# Mutating an antibody Fv against an OmpR/PhoB-type domain

The target was an OmpR/PhoB-type domain-containing protein from unclassified Candidatus Peregrinibacteria, possibly just one domain of it. All structures and binding effects here are model predictions, and experiments might show otherwise.

Target sequence: MDILDFKSFTLDLVSRKLFVSGKYIYLRNKEFSLLEYFIKNIGKVLSRTRILEEVWDRNILCPTNTVDVHVSSLRKKIKSCKNVDFIRTVPCVGYVFEKNY

Starting Fv: VH: DVQLKQSGPGLVQPSQSLSITCTVSGFSLTSYDVHWVRQSPGKGLEWLGVIWTGGSTHYNAAFISRLTISKDNSKSQVFFKMNSLQANDTGIYYCGRDTDYTALLYWGQGTSVTVSS VL: DIQMTQTTSSLSASLGDRVTISCRASQDILGFLNWYQQKPDGTVKLLIYYTSNLASGVPSRFSGSGSGTDYSLTISNLEQEDIATYFCQQDLAAPLTFGGGTKLEIK

Computed backbone of the complex, before any changes:
């Protein structure tokens, strides 16, 4: 059983459950996959193209802003009970997930 | 052309089980989650649970003791089973496909279920 | 669980009217609010997702707004085909929960 604890939120990788300050927050399939990918790459700047290829299937027919929409959603869900920002925009490149204790 | 077609019995005896099959077309069950929702006169629309692309499930706590959702990806079928039905379980049961942006963009036609003694 | 409340269960309006349907959440849902239309034949259709985004194929006379706990659906220039029941639904937290619905009738 793999439970990841980031102080303000907890992610259970087996059950796919996100808890933010003890509240169970619903993750859509791609929101979970995106968060998991960020956590596996903590501190690494990930381009929008790299994120799209790794989280969505290689033969994707998604809107061009799909990554940005899902990152926006994740930011809000992770911050729902605490004002802690784990995902930083790197302008013209992509995003990075950082542990902010 | 996304479709979710539901089958299953319309009349169920009290304390019996309800089984519904949701057969999907126009998408793969390996790419999209499927949700179950019911509509009843007493409680309106209620979310029952979801089966994710990988096969794991999450159920509404009010139903977890008697609800099982499963699927067969190769047959494009999602299976809904609920045990111990009572009169207040009477209603219309829907399967629905989520999207990357929101839940339940596509809905099945509904299965009308009457629980009578 | 997050309760969703639509205090108006039934609404009557004339063709061409502007109609607003309200929805309140029992706690802040951060804009994770969807609107569905259920026609009299039971057919359900997504109208609005994430507060204000129109689903594909939905007429622009539908719009959504709100924040925090208070959300609304607006139908401008009401048409005959808009006779339906409208449900709000939150997808911030499980279980996903719906409002009680607002039935719209045309006079």
């Amino acid at each position: 059983m793999d439970i990841l604890d980031f102080k303000s939120f907890t992610l259970d990788l087996v059950s796919r459950k996100l808890f933010v300050s003890g509240k169970y927050i619903y993750l859509r399939n791609k929101e979970f996959s995106l968060l998991e990918y960020f956590i596996k790459n903590i501190g690494k700047v990930l381009s929008r193209t790299r994120i799209l290829e790794e989280v969505w299937d290689r033969n994707i027919l998604c809107p061009t802003n799909t990554v940005d929409v899902h990152v926006s959603s994740l930011r809000k869900k992770i911050k729902s009970c605490k004002n802690v920002d784990f995902i930083r925009t790197v302008p013209c490149v992509g995003y990075v997930f950082e542990k902010n204790y | 052309d996304v479709q979710l077609k539901q089958s299953g019995p319309g009349l169920v005896q009290p304390s019996q089980s309800l089984s519904i099959t949701c057969t999907v077309s126009g998408f793969s069950l390996t790419s999209y989650d499927v949700h179950w929702v019911r509509q009843s006169p007493g409680k309106g629309l209620e979310w029952l649970g979801v089966i994710w692309t990988g096969g794991s499930t999450h159920y509404n706590a009010a139903f977890i003791s008697r609800l099982t959702i499963s699927k067969d990806n190769s047959k494009s079928q999602v299976f809904f089973k609920m045990n111990s039905l009572q009169a207040n379980d009477t209603g219309i049961y829907y399967c629905g496909r989520d999207t990357d942006y929101t839940a339940l963009l596509y809905w099945g036609q509904g299965t009308s279920v009457t629980v009578s003694s | 669980d997050i309760q969703m409340t639509q205090t108006t269960s039934s609404l009557s309006a004339s063709l061409g009217d502007r109609v607003t349907i309200s929805c309140r959440a029992s706690q802040d849902i951060l804009g994770f609010l969807n609107w569905y239309q259920q026609k009299p034949d039971g057919t359900v259709k997504l109208l609005i997702y994430y507060t204000s985004n129109l689903a594909s194929g939905v007429p622009s006379r539908f719009s959504g707004s709100g924040s925090g706990t208070d959300y609304s659906l607006t139908i401008s220039n009401l048409e005959q085909e808009d006779i339906a029941t409208y449900f709000c639904q939150q997808d911030l937290a499980a279980p996903l929960t719906f409002g009680g619905g607002t039935k719209l009738e045309i006079k």

Residues are numbered sequentially along each chain, without an antibody numbering scheme.

In the starting design, heavy-chain D100 and Y101 of CDR-H3 hydrogen-bonded through the backbone to target R28. Light-chain CDR-L3 lay along the target's Y24–Y26 loop, and light-chain F32 rested on the helix bearing target S73, K76 and K77. Heavy-chain W52 covered target R16. This design was the first lead.

## Heavy-chain Y101V with light-chain A93L and L96M

Heavy-chain Y101 also packed on target P63 and V69 and hydrogen-bonded to T66. In CDR-L3, A93 grazed target Y24–Y26, and L96 packed on target Y26. Introducing these mutations was predicted to lower binding greatly. No reliable pose emerged. Valine lacks tyrosine's reach and hydroxyl, which may have contributed.

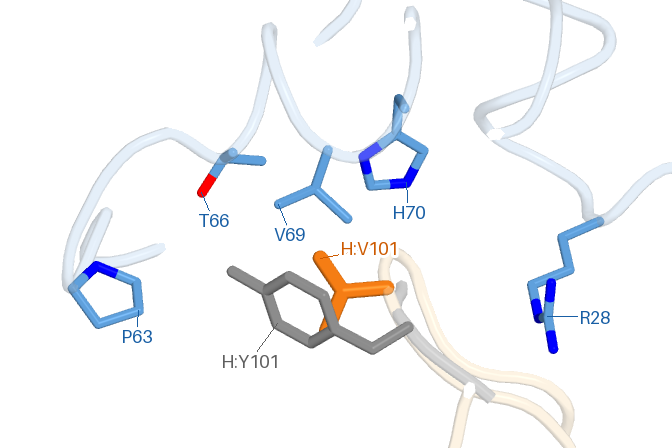
Heavy-chain Y101V near target R28, T66 and V69, with the old side chain gray, the new one orange and target residues blue. Here and below, any dashes link polar atoms that lie close in one sampled model; the text counts only contacts that most of the models share.

## Heavy-chain G54R and L104M

Neither G54 in CDR-H2 nor L104 in CDR-H3 touched the target consistently. For this variant, the predicted strength of binding grew markedly, and it became the current lead. Heavy-chain R54 formed a salt bridge with target E36, while M104 still had no steady contact. Heavy-chain D33 also gained a salt bridge with target R16. Reaching an unused acidic partner probably helped, though the mutations were not separated.

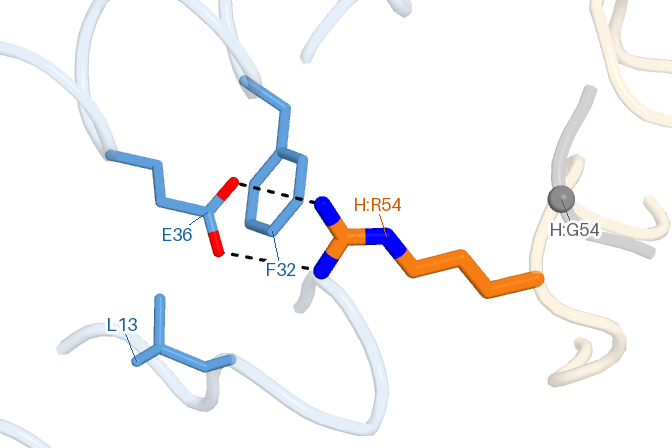
Heavy-chain G54R near target L13, F32 and E36.

## Heavy-chain T99W with light-chain L92I

Heavy-chain T99 brushed target R28, and light-chain L92 shared a backbone hydrogen bond with target Y26. The predicted verdict was sharply reduced binding. Heavy-chain W99 found no steady partner. Light-chain I92 kept the bond and packed on target I25, but neighboring A94 lost its backbone bond to target Y24. Branching near the backbone may have disturbed CDR-L3.

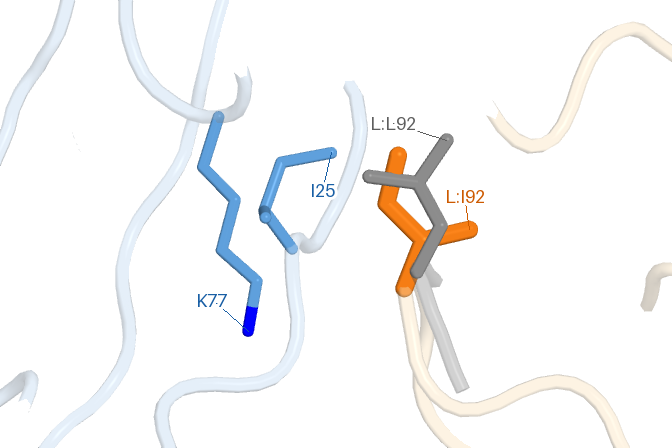
Light-chain L92I beside target I25 and K77.

## Heavy-chain D100Y, Y101I and A103D

In CDR-H3, D100 contacted target K30, W56 and H70, Y101 contacted target R28, V69 and H70, and A103 packed on target Y26. With these mutations, predicted binding weakened severely, and the pose became uncertain. Losing the ring at 101 or placing a charge against target Y26 could have been costly.

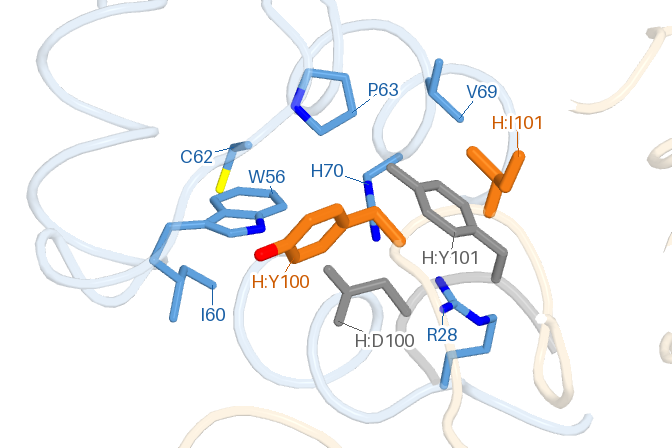
Heavy-chain D100Y and Y101I near target R28, W56, V69 and H70.

## Heavy-chain Y101N with light-chain L92Q

Heavy-chain Y101 lay against target V69 and H70, and light-chain L92 bonded to the backbone of target Y26. Introducing the two amides was predicted to lower binding steeply. The model could not place the Fv confidently. Every replacement of heavy-chain Y101 fared this way, suggesting a need for the ring, although none was tested alone.

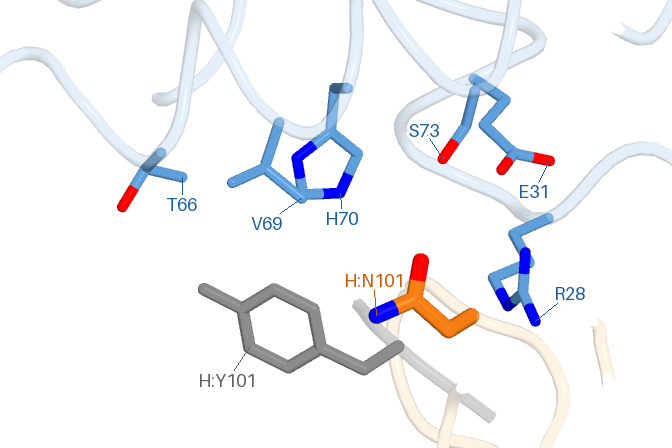
Heavy-chain Y101N, laid onto the earlier design's pose, near target R28, T66, V69 and H70.

## Heavy-chain H58V and T99Y with light-chain L92F

Heavy-chain H58 packed on target K17 and Y24, heavy-chain T99 skimmed target R28, and light-chain L92 paired with target Y26. For this variant, the computed strength of binding shrank greatly. Heavy-chain V58 hardly reached target Y24. Heavy-chain Y99 gained a backbone bond to target R28 and light-chain F92 packed on target I25, but the pose shifted, and heavy-chain D33 and H35 lost their bonds to target R16 and Y26. The new contacts apparently could not compensate.

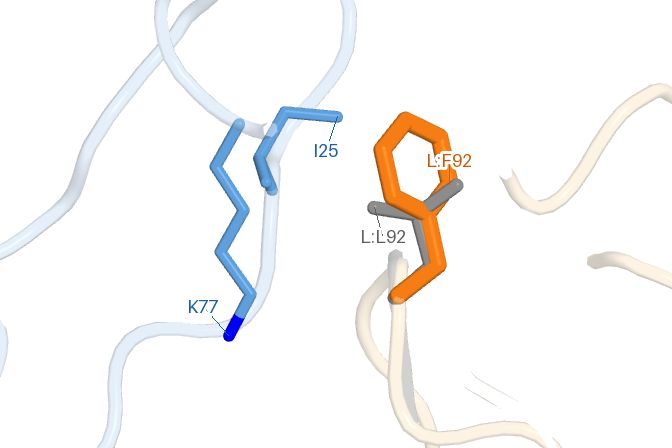
Light-chain L92F beside target I25 and K77.

## Heavy-chain H58W with light-chain A94W

Both positions met target Y24, heavy-chain H58 by packing and light-chain A94 through the backbone. The verdict was essentially unchanged predicted binding, so the current lead stayed. Both tryptophans preserved those contacts, and light-chain W94 added packing on target Y24–Y26. However, heavy-chain H35 and W52 lost target Y26, so gains and losses may have canceled.

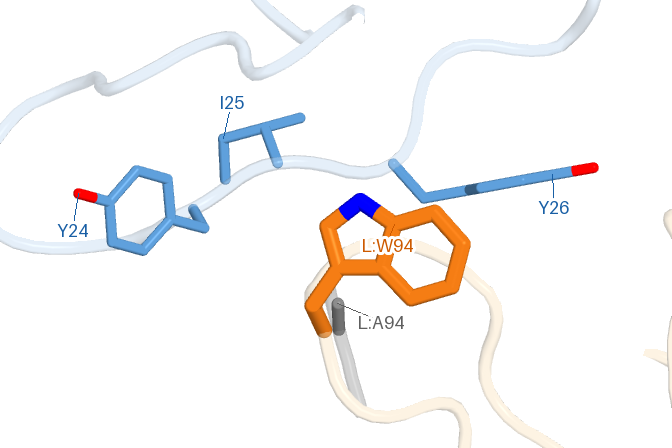
Light-chain A94W against target Y24, I25 and Y26.

## Light-chain L30G and A93I

L30 in CDR-L1 packed on target K76, while A93 only skirted target Y24–Y26. With these mutations, modeled binding weakened. Light-chain G30 scarcely met target K76, I93 packed on target K23, and light-chain D91 lost its packing on target Y26. Leucine's cover over the lysine's hydrocarbon stem was probably useful.

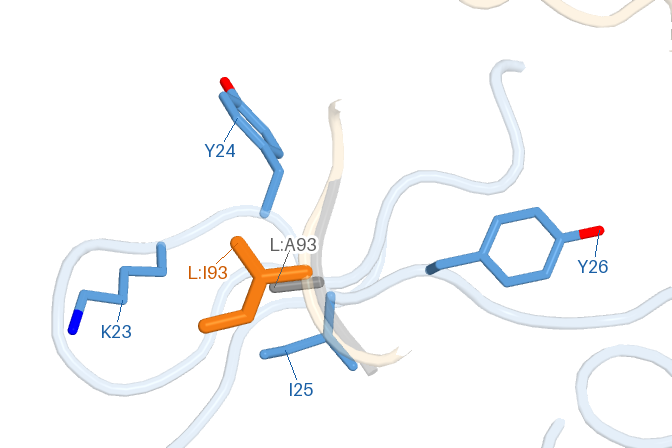
Light-chain A93I near target K23, Y24, I25 and Y26.

## Heavy-chain T102D with light-chain A93S and A94T

Heavy-chain T102 lightly touched target R28. Light-chain A93 lay near the target's Y24–Y26 loop, to which A94 was backbone-bonded. Introducing these polar residues was predicted to lower binding substantially. No dependable pose remained, so contacts could not explain the loss.

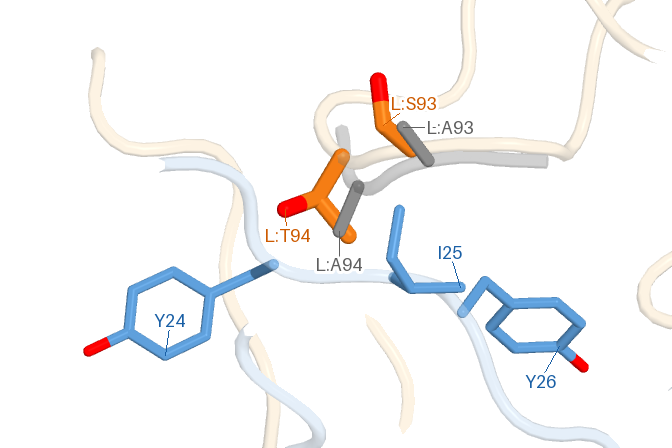
Light-chain A94T and A93S, laid onto the earlier design's pose, beside target Y24, I25 and Y26.

## Heavy-chain W52Y and D100Y with light-chain Q27E

Heavy-chain W52 contacted target S15, R16 and Y26, and heavy-chain D100 met target K30, W56 and H70. Light-chain Q27 in CDR-L1 grazed target K23. For this variant, the predicted strength of binding grew, making it the current lead.

Heavy-chain Y52 still covered target R16. Heavy-chain Y100 packed on target K30, W56 and H70, with backbone bonds to R28 and H70. Light-chain E27 formed a salt bridge with target K23, and heavy-chain D98 gained a hydrogen bond to target Y26. Broader packing and the charge pair plausibly both helped. The earlier loss with D100Y therefore probably depended on its companion mutations.

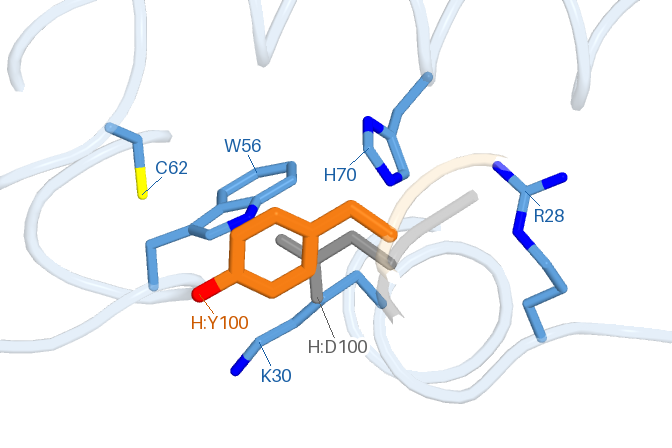
Heavy-chain D100Y among target R28, K30, W56 and H70.

## Heavy-chain Y52L with light-chain L92Y

Heavy-chain Y52 packed on target R16, while light-chain L92 packed on target I25 and bonded to Y26. The predicted verdict was greatly reduced binding, with no settled pose. Leucine offers no aromatic face to arginine, and tyrosine may have crowded CDR-L3.

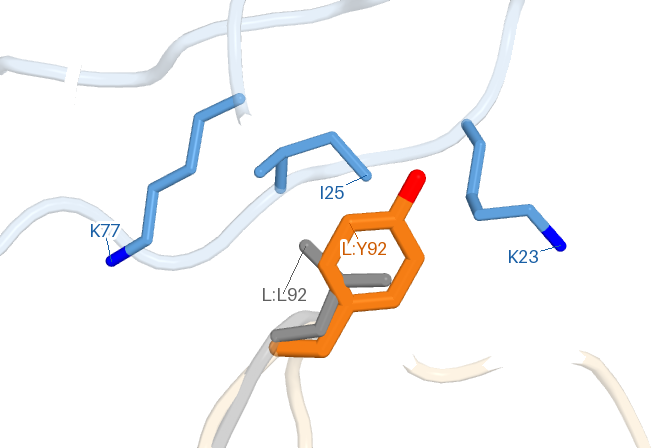
Light-chain L92Y near target K23, I25 and K77.

## Heavy-chain S56R with light-chain A93G and L96A

S56 in CDR-H2 hydrogen-bonded to the backbone of target S15. Light-chain A93 brushed target K23–Y26, and L96 packed on target Y26. With these mutations, computed binding weakened drastically, leaving the pose unresolved. Arginine near target R16 could have been repelled, while the smaller light-chain residues may have loosened CDR-L3.

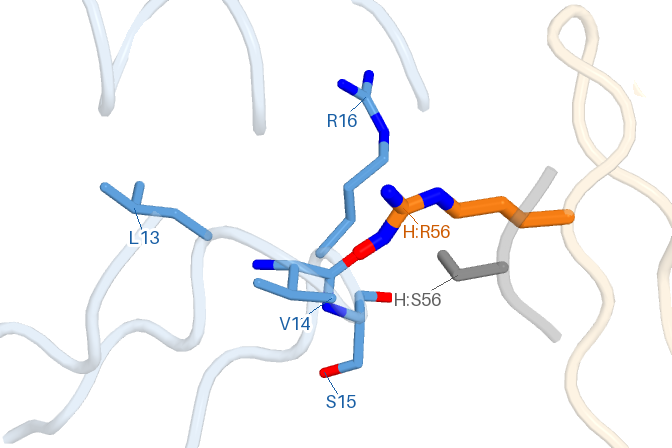
Heavy-chain S56R near target V14, S15 and R16.

## Heavy-chain Y52F and T53V with light-chain F32N

Heavy-chain Y52 covered target R16, and T53 hydrogen-bonded to target N29. Light-chain F32 packed on target S73, K76 and K77. Introducing these mutations was predicted to lower binding. Heavy-chain F52 retained its packing, but V53, lacking a hydroxyl, lost the bond, and light-chain N32 made only glancing contacts. Those losses apparently outweighed a new salt bridge between light-chain D91 and target R28.

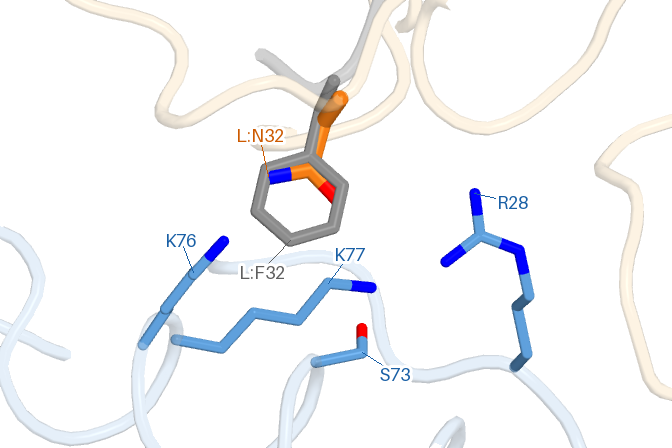
Light-chain F32N near target R28, S73, K76 and K77.

## Heavy-chain Y52T, T57I and Y100F

Y52 lay on target R16, T57 in CDR-H2 grazed target K17, and Y100 packed on target K30, W56 and H70. For this variant, the expected strength of binding shrank sharply, and no credible pose was found. As with leucine, removing the ring at 52 was a likely contributor, leaving the effect of Y100F unknown.

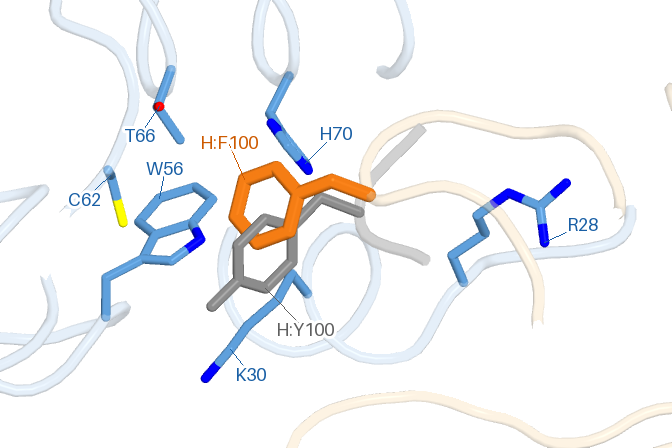
Heavy-chain Y100F near target R28, K30, W56 and H70.

## Heavy-chain D33E and Y52H

Both residues engaged target R16, D33 of CDR-H1 by a salt bridge and Y52 by packing. The verdict was reduced predicted binding. E33 kept the bridge and bonded to target Y26, and H52 packed on and bonded to target R16. Yet heavy-chain D98 and Y101 lost their hydrogen bonds to target Y26 and T66. The longer acid may have displaced D98.

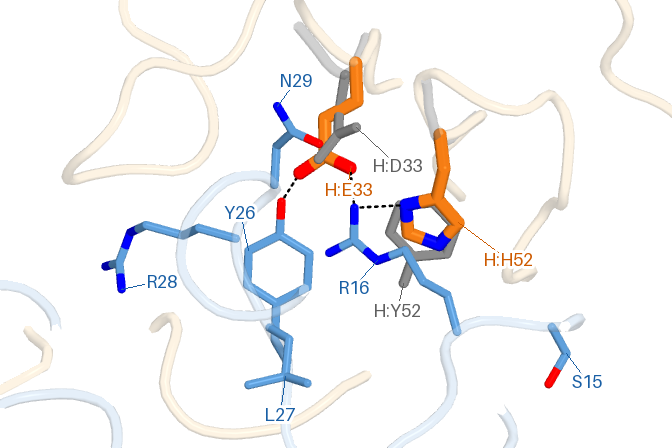
Heavy-chain D33E and Y52H near target R16 and Y26.

## Heavy-chain T53W and Y100S

T53 hydrogen-bonded to target N29, and Y100 spread across target K30, W56 and H70. With these mutations, predicted binding weakened. W53 packed on target R16, N29 and F32 without the bond. S100 only brushed target R28 and H70, and heavy-chain Y101 slipped off target V69. Serine was probably too small to fill this site.

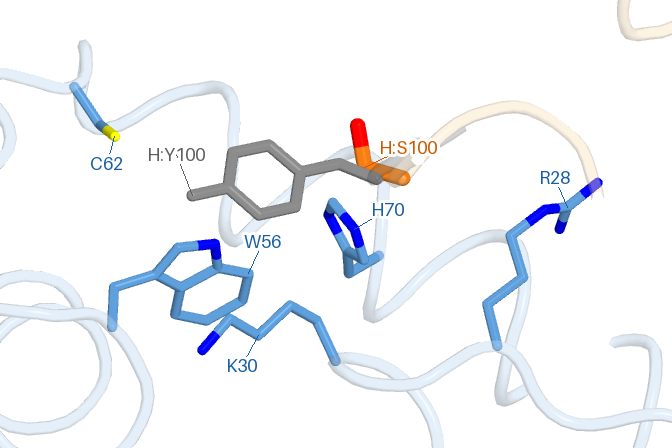
Heavy-chain Y100S near target R28, K30, W56 and H70.

## Heavy-chain S56G with light-chain F32V

Heavy-chain S56 bonded to target S15, and light-chain F32 spanned target S73, K76 and K77. Introducing these smaller residues was predicted to lower binding greatly. Heavy-chain G56 lost steady contact, and light-chain V32 packed only on target K76. Heavy-chain D98 gained a salt bridge with target R28, but Y100 and Y101 lost their backbone bonds to it, suggesting that CDR-H3 had been unseated.

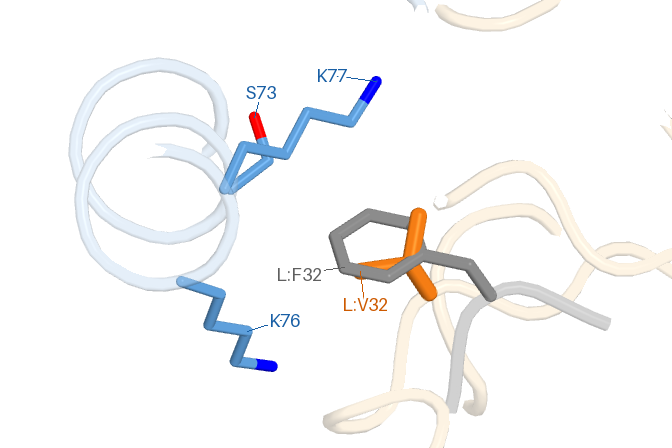
Light-chain F32V near target S73, K76 and K77.

## Light-chain F32A, D91E and L92A

F32 rested on the target's S73–K77 stretch, D91 grazed target Y26 and K77, and L92 contacted target I25 and Y26. For this variant, the modeled strength of binding shrank severely, with no trustworthy pose. The alanines probably removed too much hydrophobic packing.

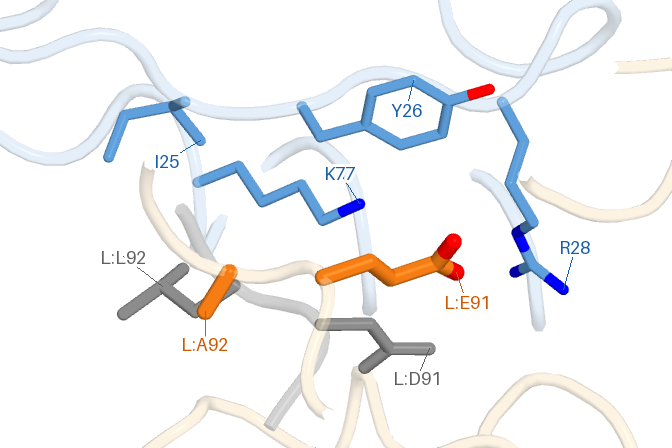
Light-chain L92A and D91E near target I25, Y26, R28 and K77.

## The final design

The best design carried heavy-chain W52Y, G54R, D100Y and L104M with light-chain Q27E. It was predicted to bind far better than the start, with a confidently modeled interface.

Final Fv: VH: DVQLKQSGPGLVQPSQSLSITCTVSGFSLTSYDVHWVRQSPGKGLEWLGVIYTRGSTHYNAAFISRLTISKDNSKSQVFFKMNSLQANDTGIYYCGRDTYYTAMLYWGQGTSVTVSS VL: DIQMTQTTSSLSASLGDRVTISCRASEDILGFLNWYQQKPDGTVKLLIYYTSNLASGVPSRFSGSGSGTDYSLTISNLEQEDIATYFCQQDLAAPLTFGGGTKLEIK

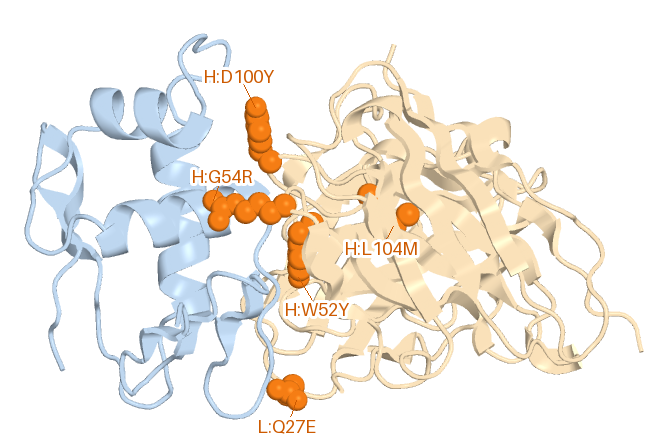
The final complex, with the target pale blue, the binder pale orange and side chains that differ from the start as orange spheres.

## What this target wants

Because mutations always came in groups, preferences at single positions are inferences. The predictions favored large aromatic side chains at heavy-chain 52 over target R16, at heavy-chain 100 and 101 around target W56, V69 and H70, and at light-chain 32 against target S73, K76 and K77. They also favored complementary charges: heavy-chain R54 with target E36, heavy-chain D33 with target R16, and light-chain E27 with target K23.

The best models kept small hydroxyl residues at heavy-chain 53 and 56 for target N29 and S15, and leucines at light-chain 30, 92 and 96 for target K76, I25 and Y26. The predictions disfavored shrinking the aromatic anchors, replacing light-chain L92, and putting bulk at heavy-chain 99. New contacts generally brought no predicted gain when they came at the expense of the hydrogen bonds to the target's Y24–R28 loop.